The target was the NUDIX domain-containing protein from Chloroflexia bacterium.

Target sequence: MSIRESARLIVINERDEIFLFKHEDTAPSDLANPGPRRYWVTPGGGVEPGETWEAAARRELWEETGIEGVPLGPWVWSREKDGVLFGEPVRSVERYYLVHVHGVAYSQANQLDYEREVYQQQRWWPQAEIAASEETFFPEDLASLLVPVLAGEIPAEPVALAR

Starting nanobody, numbered sequentially along the chain: QVQLQESGGGLVQPGGSLRLSCAASGSISDFNMLGWYRQPPGKQREWVATIFGENDTDYADSVKGRFAISRDNAKNTVYLQMNDLKPEDTAVYYCNARRRRTKSWGQGTQVTVSS

This is the structural model for those sequences.
Amino acid sequence: MSIRESARLIVINERDEIFLFKHEDTAPSDLANPGPRRYWVTPGGGVEPGETWEAAARRELWEETGIEGVPLGPWVWSREKDGVLFGEPVRSVERYYLVHVHGVAYSQANQLDYEREVYQQQRWWPQAEIAASEETFFPEDLASLLVPVLAGEIPAEPVALAR
Amino acid sequence: QVQLQESGGGLVQPGGSLRLSCAASGSISDFNMLGWYRQPPGKQREWVATIFGENDTDYADSVKGRFAISRDNAKNTVYLQMNDLKPEDTAVYYCNARRRRTKSWGQGTQVTVSS
Repeated sequence: MSIRESARLIVINERDEIFLFKHEDTAPSDLANPGPRRYWVTPGGGVEPGETWEAAARRELWEETGIEGVPLGPWVWSREKDGVLFGEPVRSVERYYLVHVHGVAYSQANQLDYEREVYQQQRWWPQAEIAASEETFFPEDLASLLVPVLAGEIPAEPVALAR
Repeated sequence: QVQLQESGGGLVQPGGSLRLSCAASGSISDFNMLGWYRQPPGKQREWVATIFGENDTDYADSVKGRFAISRDNAKNTVYLQMNDLKPEDTAVYYCNARRRRTKSWGQGTQVTVSS
């Protein structure tokens, strides 16, 4: 079973909103167990060979959002999930890094040049709107997970996400 | 899309130094993330070093303290200073430039560390 490591970013602005991309899954990688067709997901992507988790997180932050000049914050959430990628069993390992941002870079996020077939739109979401929304968000229970984050509470150990 | 060409590789004894250069066909000032990767014999390509902006650098654990990445925008060149070279540093070294969703790779330069 291969392992795929991904660094993810919890990007929070000065208004306590999280930056998410809307994803449409038009070609499910697991035909027997396809996930939701449309969902909101944190920025992030794969760790490259030889990369540290922190280096991957910094690279993905810039590649996905164009945000620069901000320090990478702590690793706060972990997710591990077994699945299938193109017919092969795979274990996905994800680490979520907190990033606080301020100013113009957030207000221009929808001007970022990104892959159109995967990300159809992007948005800063207030936590309360995520909690009230009927849309699908990943990680699961995102609205609840954000409560301690927005309160400035950093866990002593990364929180293990259920799914 | 920018074209990249590495130079400065060669044969060096353990403990020696080399400076790799990566010349770009256009301005690198628009690339806020420049890096070096290497491919050891019979292994997959692995990350070595990245420079974000002008001087914010990061390195693989195996080279930290021995290698230094830098950039010179006026010369459209990225450098990798490699000191205290070891046989395990033997590889083809590639430079890489990224902006937005675009990335460019060079063709590589061979570094061989052998007595």

All structures and binding outcomes described here were computed, and none was measured.

## Candidate 1: positions 33 and 99

The first candidate changed the binder's methionine 33 to leucine in CDR1 and arginine 99 to lysine in CDR3. With the starting design as the baseline, the predicted outcome was a gain. Leu33 lay against the target's Arg59 and Trp62, as Met33 had, while Lys99 gave up the marginal contact that Arg99 had made with Trp62. The less flexible leucine may have suited the tryptophan surface, but the contacts did not explain the gain or separate the two mutations. Both were carried forward.

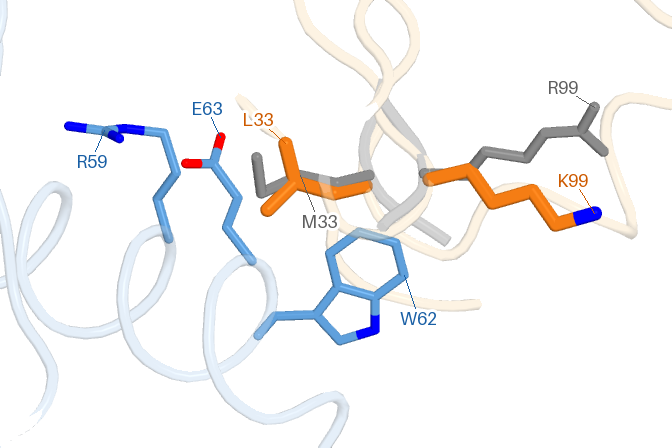
Methionine 33 to leucine and arginine 99 to lysine near the target's Arg59, Trp62 and Glu63, with old side chains gray, new ones orange and target residues blue. Here and below, any dashes link polar atoms that lie close in one sampled model; the description keeps to bonds found in a majority of the models.

## Candidate 2: position 55

Changing asparagine 55 to glycine in CDR2 raised the predicted affinity. Neither residue made a persistent contact with the target. Nearby, however, the binder's Asp58 gained packing against the target's Ala55 and Arg58, and the binder's Glu54 came close to the like-charged Glu68 of the target. Glycine allows backbone conformations that other residues disfavor, so it may have let the loop settle differently. This candidate became the baseline.

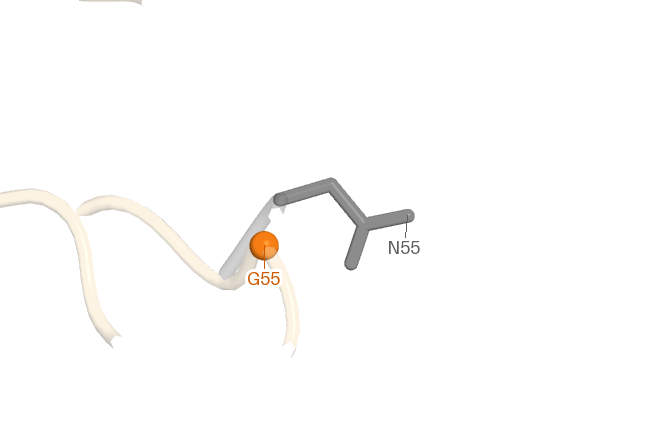
Asparagine 55 to glycine, with the old binder laid onto the new pose and no target residue close enough to draw.

## Candidate 3: position 58

Mutating the binder's aspartate 58 to asparagine, also in CDR2, appeared to disfavor complex formation strongly in the prediction. Asp58 had rested against the target's Ala55 and Arg58 and formed a salt bridge with the arginine. With Asn58, the complex could not be modelled with confidence. Because asparagine is about the same size but neutral, the result suggested that the negative charge mattered. Asp58 was retained.

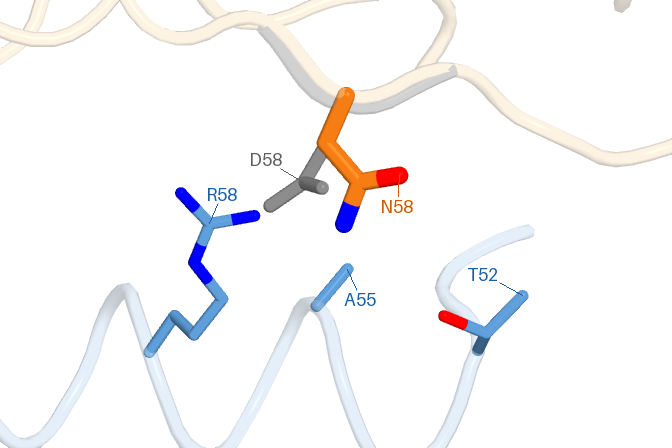
Aspartate 58 to asparagine, laid onto the earlier design's pose, with the target's Thr52, Ala55 and Arg58.

## Candidate 4: positions 52 and 56

This candidate combined phenylalanine 52 to glutamate with aspartate 56 to glycine in CDR2. Predicted affinity fell far below the baseline. The binder's Phe52 had packed against the target's Arg58, and Asp56 had formed a salt bridge with it. No reliable binding arrangement emerged for the variant. The new glutamate apparently could not make up for losing both an aromatic ring and the original acid, although the share of each was unknown. Neither mutation was kept.

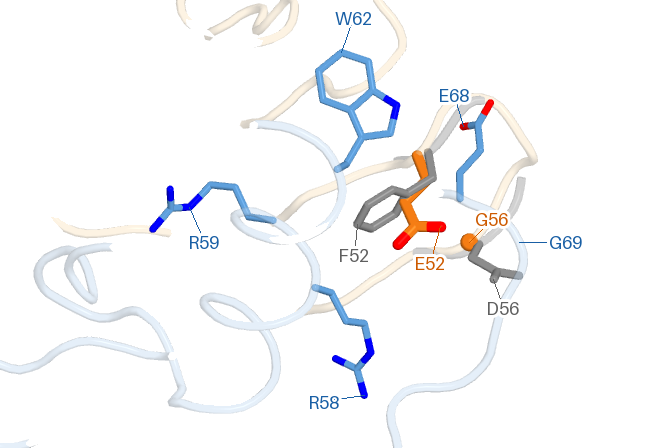
Phenylalanine 52 to glutamate and aspartate 56 to glycine, with the target's Arg58, Arg59, Trp62 and Glu68.

## Candidate 5: position 100

Changing arginine 100 to leucine in CDR3 yielded a binder predicted to grip the target about as firmly as the baseline. Arg100 had only grazed the target's Trp62, Glu63, Thr65, Gly66 and Leu112, whereas Leu100 settled against the target's Tyr114. The binder's Phe52 also reached the target's Trp62, and its Arg101 paired with the target's Glu64. These new contacts brought no net advantage, and Arg100 stayed.

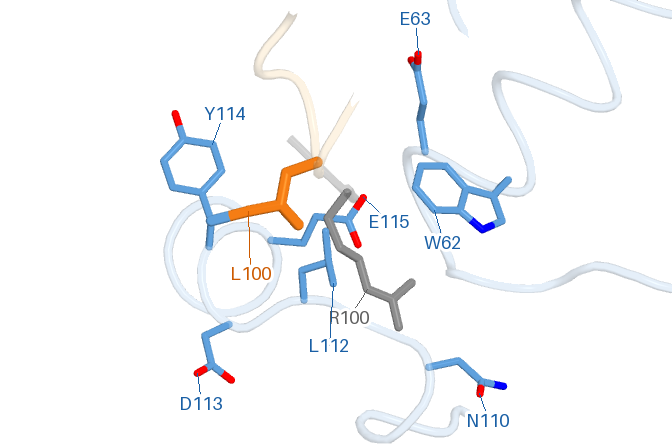
Arginine 100 to leucine, with target residues including Trp62, Glu63, Leu112 and Tyr114.

## Candidate 6: position 102

With threonine 102 changed to serine in CDR3, predicted binding improved on the baseline. Neither residue engaged the target consistently, so the contacts offered no explanation. Serine keeps the hydroxyl but lacks threonine's branching methyl group, which might have influenced the loop's conformation. Ser102 was carried forward.

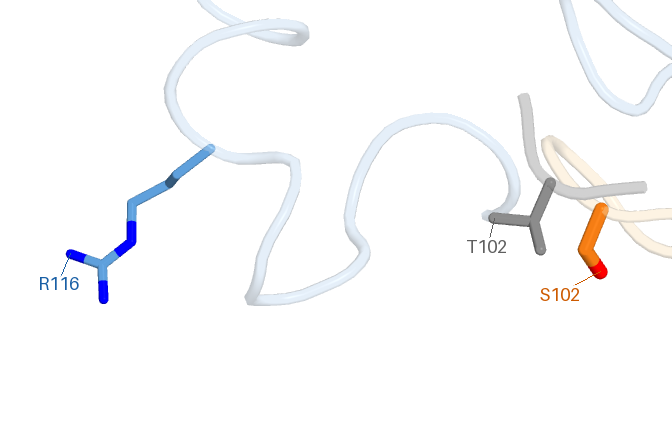
Threonine 102 to serine, with the target's Arg116.

## Candidate 7: positions 53 and 54

For glycine 53 to methionine together with glutamate 54 to proline, the computed outcome was a large loss against the baseline. In CDR2, the backbone of Gly53 had hydrogen-bonded to the target's Glu68, and Glu54 had lain against the same residue despite their shared charge. The variant could not be placed confidently on the target. Adding bulk at one position and restricting the backbone at the next plausibly distorted the turn, but either could have been responsible. Both mutations were discarded.

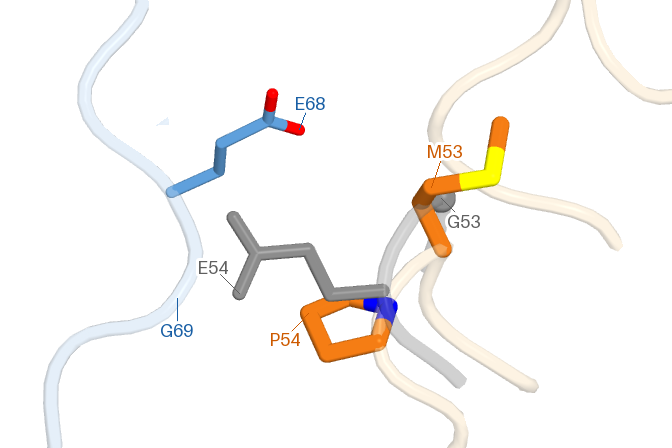
Glycine 53 to methionine and glutamate 54 to proline, with the target's Glu68 and Gly69.

## Candidate 8: positions 58 and 59

Changing the binder's aspartate 58 to glutamate and tyrosine 59 to phenylalanine in CDR2 lowered the predicted affinity. Glu58 kept the salt bridge to the target's Arg58 and the contact with Ala55, but no longer packed against the arginine. Phe59, like Tyr59, only brushed the target's Thr52. Elsewhere, the binder's Arg101 lost a salt bridge to the target's Glu115.

The loss was milder than with Asn58, consistent with charge mattering most and the shorter acid fitting better, although the second mutation left that reading uncertain. The baseline was unchanged.

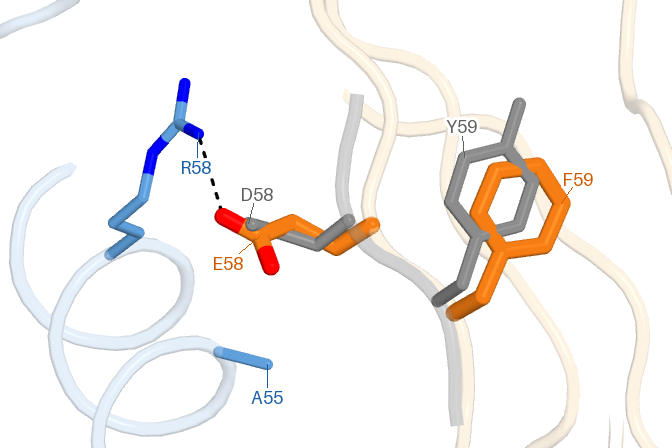
Aspartate 58 to glutamate and tyrosine 59 to phenylalanine, with the target's Ala55 and Arg58.

## Candidate 9: positions 52 and 54

Relative to the baseline, phenylalanine 52 to tryptophan with glutamate 54 to serine was predicted to favor complex formation. Whereas the binder's Phe52 had met only the target's Arg58, Trp52 extended across Arg58, Arg59, Trp62 and Glu68. A broad indole ring is well suited to lying against arginine and aromatic side chains. Ser54 made no lasting contact, but it removed a negative charge from beside the target's Glu68. Wider packing and reduced repulsion could both have contributed, and the pair entered the baseline.

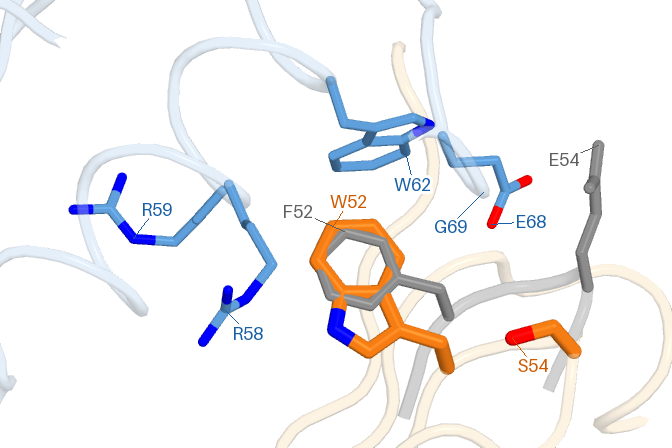
Phenylalanine 52 to tryptophan and glutamate 54 to serine, with the target's Arg58, Arg59, Trp62 and Glu68.

## Candidate 10: positions 52 and 98

The next candidate carried tryptophan 52 to tyrosine in CDR2 and arginine 98 to glutamate in CDR3. Its predicted affinity decreased relative to the baseline. Tyr52 still contacted the target's Arg58 and Trp62 and hydrogen-bonded to the backbone of Arg59, but no longer packed against Arg59 or Glu68.

The binder's Arg98 had formed salt bridges with the target's Glu48 and Glu63, despite lying near the target's Arg59. Glu98 stayed against the target's Trp62 but lost those bridges and set a like charge beside Glu63. The binder's Arg100 also left Trp62, while the backbones of its Gly53 and Ser54 gained hydrogen bonds to the target's Glu68. Charge reversal was a plausible cause of the loss, though the smaller ring may have contributed. Neither mutation was adopted.

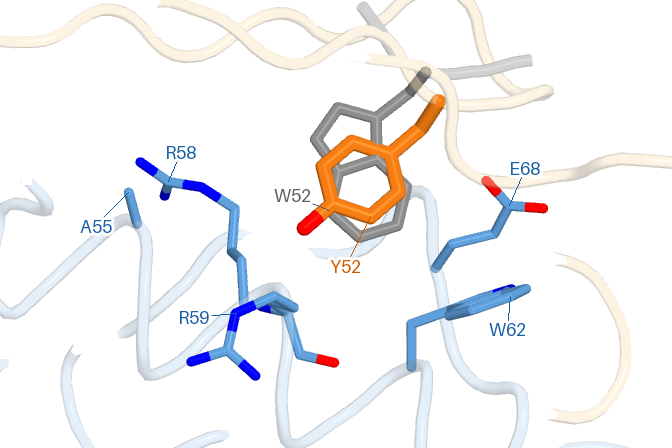
Tryptophan 52 to tyrosine, with the target's Ala55, Arg58, Arg59, Trp62 and Glu68.

## Candidate 11: positions 33 and 52

Reverting leucine 33 to methionine and tryptophan 52 to phenylalanine yielded a binder predicted to hold the target far less firmly than the baseline. Met33 touched the target's Arg59 and Trp62, where Leu33 had by then touched only Trp62, but Phe52 reached only the target's Arg58. The binder's Asn32 lost its hydrogen bond to the target's Glu68, and its Arg100 lost contact with Trp62. The diminished packing pointed toward Trp52 as important, although the paired reversion could not isolate it. Leu33 and Trp52 remained.

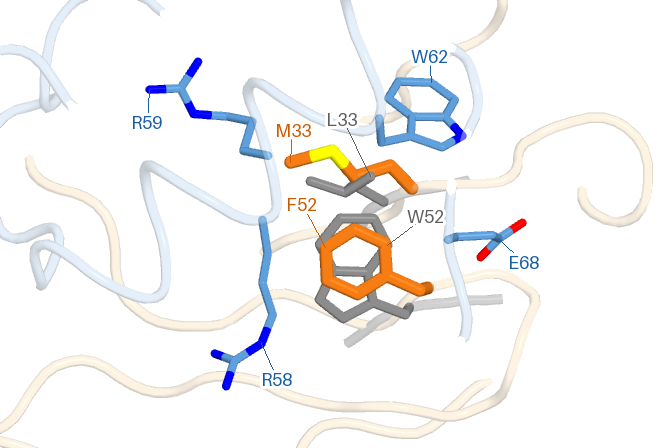
Leucine 33 to methionine and tryptophan 52 to phenylalanine, with the target's Arg58, Arg59, Trp62 and Glu68.

## Candidate 12: position 102

When the binder's serine 102 was changed to glycine, predicted binding remained about the same. Neither residue had a stable partner on the target. The hydroxyl therefore seemed dispensable, and the earlier gain may have come from removing threonine's branch. Ser102 was retained.

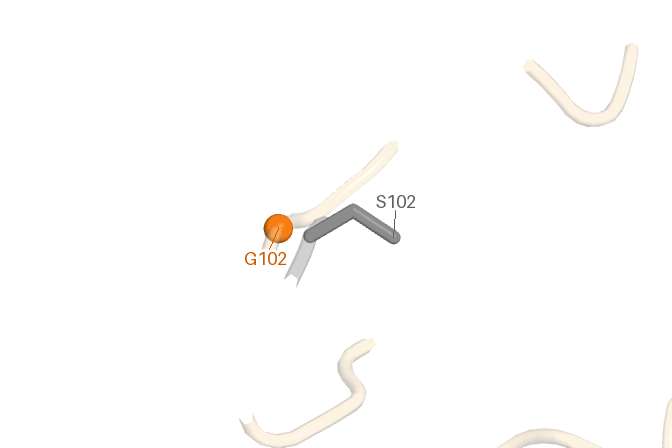
Serine 102 to glycine, with no target residue close enough to draw.

## Candidate 13: positions 30 and 101

For aspartate 30 to serine in CDR1 with arginine 101 to glycine in CDR3, the predicted outcome was essentially a tie with the baseline. Position 30 stayed out of regular contact. Arg101 had by then only skimmed the target's Leu112, while Gly101 formed a backbone-to-backbone hydrogen bond with the target's Ala109. The binder's Asn32 gained packing against the target's Glu68, and its Arg100 lost contact with the target's Trp62. These changes may have offset one another, and neither mutation was kept.

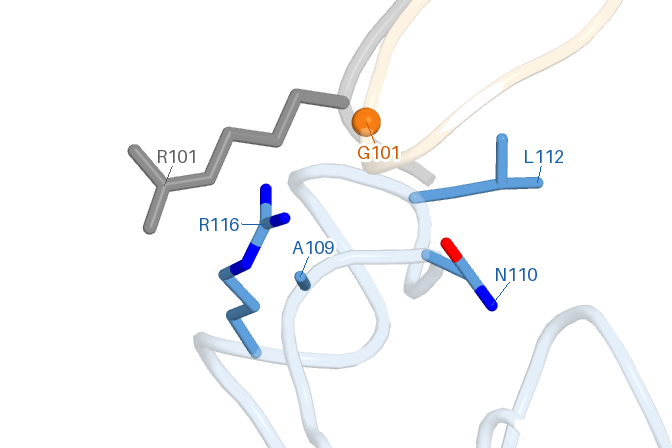
Arginine 101 to glycine, with the target's Ala109, Asn110, Leu112 and Arg116.

## Candidate 14: position 31

Changing phenylalanine 31 to tyrosine in CDR1 left the predicted affinity roughly unchanged. Neither ring made sustained contact with the target, so the added hydroxyl presumably had nothing to engage there. Phe31 stayed.

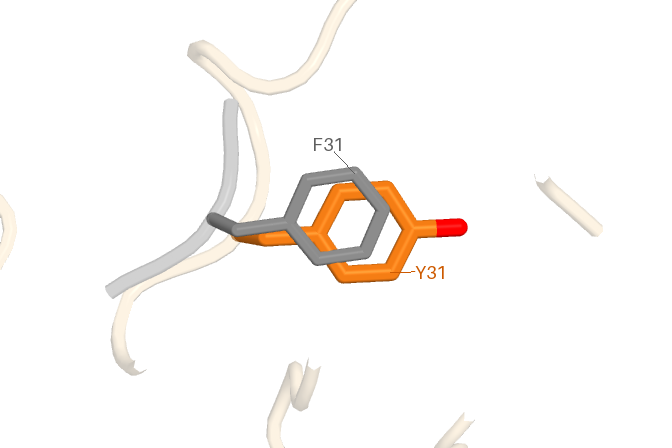
Phenylalanine 31 to tyrosine, with no target residue close enough to draw.

## Candidate 15: position 101

Mutating the binder's arginine 101 to glutamate had little predicted effect on complex formation relative to the baseline. The faint contact with the target's Leu112 disappeared, and Glu101 found no consistent partner. Tolerance of a charge reversal suggested that the salt bridges Arg101 had made in earlier models were not essential. The mutation was not adopted.

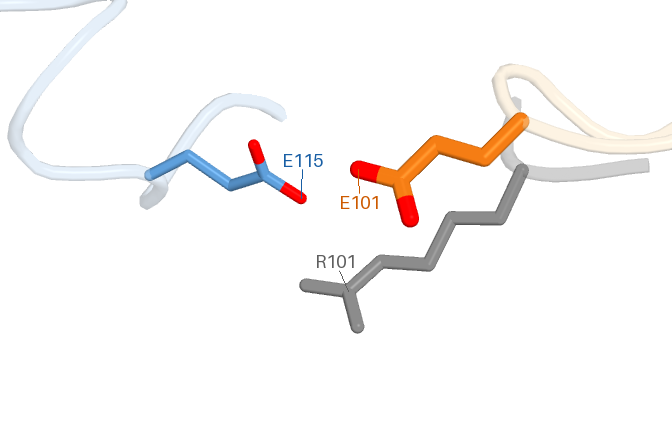
Arginine 101 to glutamate, with the old binder laid onto the new pose and the target's Glu115 drawn.

## The final design and the target's preferences

Candidate 9 was the best design overall. It differed from the start by carrying Leu33, Trp52, Ser54, Gly55, Lys99 and Ser102, and it was predicted to bind far better, with a confidently modelled interface.

Final sequence: QVQLQESGGGLVQPGGSLRLSCAASGSISDFNLLGWYRQPPGKQREWVATIWGSGDTDYADSVKGRFAISRDNAKNTVYLQMNDLKPEDTAVYYCNARKRRSKSWGQGTQVTVSS

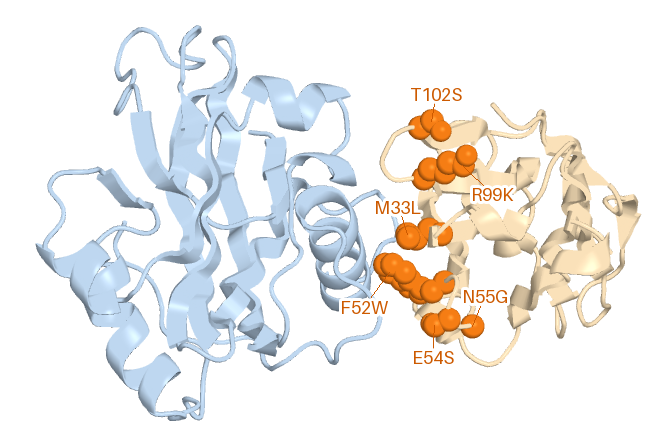
The final complex, with the target pale blue, the binder pale orange and side chains that differ from the start as orange spheres.

The predictions favored a binder centered on the target's helical Arg58, Arg59, Trp62 and Glu63. They preferred a large aromatic at binder position 52, with tryptophan covering the most, a short acid at 58 facing the target's Arg58, and arginine at 98 bridging the target's Glu48 and Glu63. The binder's Asn32, Leu33 and Arg100 surrounded the target's Trp62, with Asn32 also hydrogen-bonding to Glu68. Framework residues Tyr37, Gln44, Glu46 and Trp47 met the target's loop around Glu48 and Pro49, but were never varied.

Small neutral residues were favored at binder positions 54, 55 and 102, while the substitutions tried at 30, 31, 100 and 101 made little difference. The clearest change to avoid was neutralizing the binder's Asp58. On the less certain evidence of paired mutations, the predictions also disfavored lengthening that acid, shrinking or charging the ring at 52, removing Asp56, placing an acid at 98, and introducing bulk or proline into the turn at 53 and 54.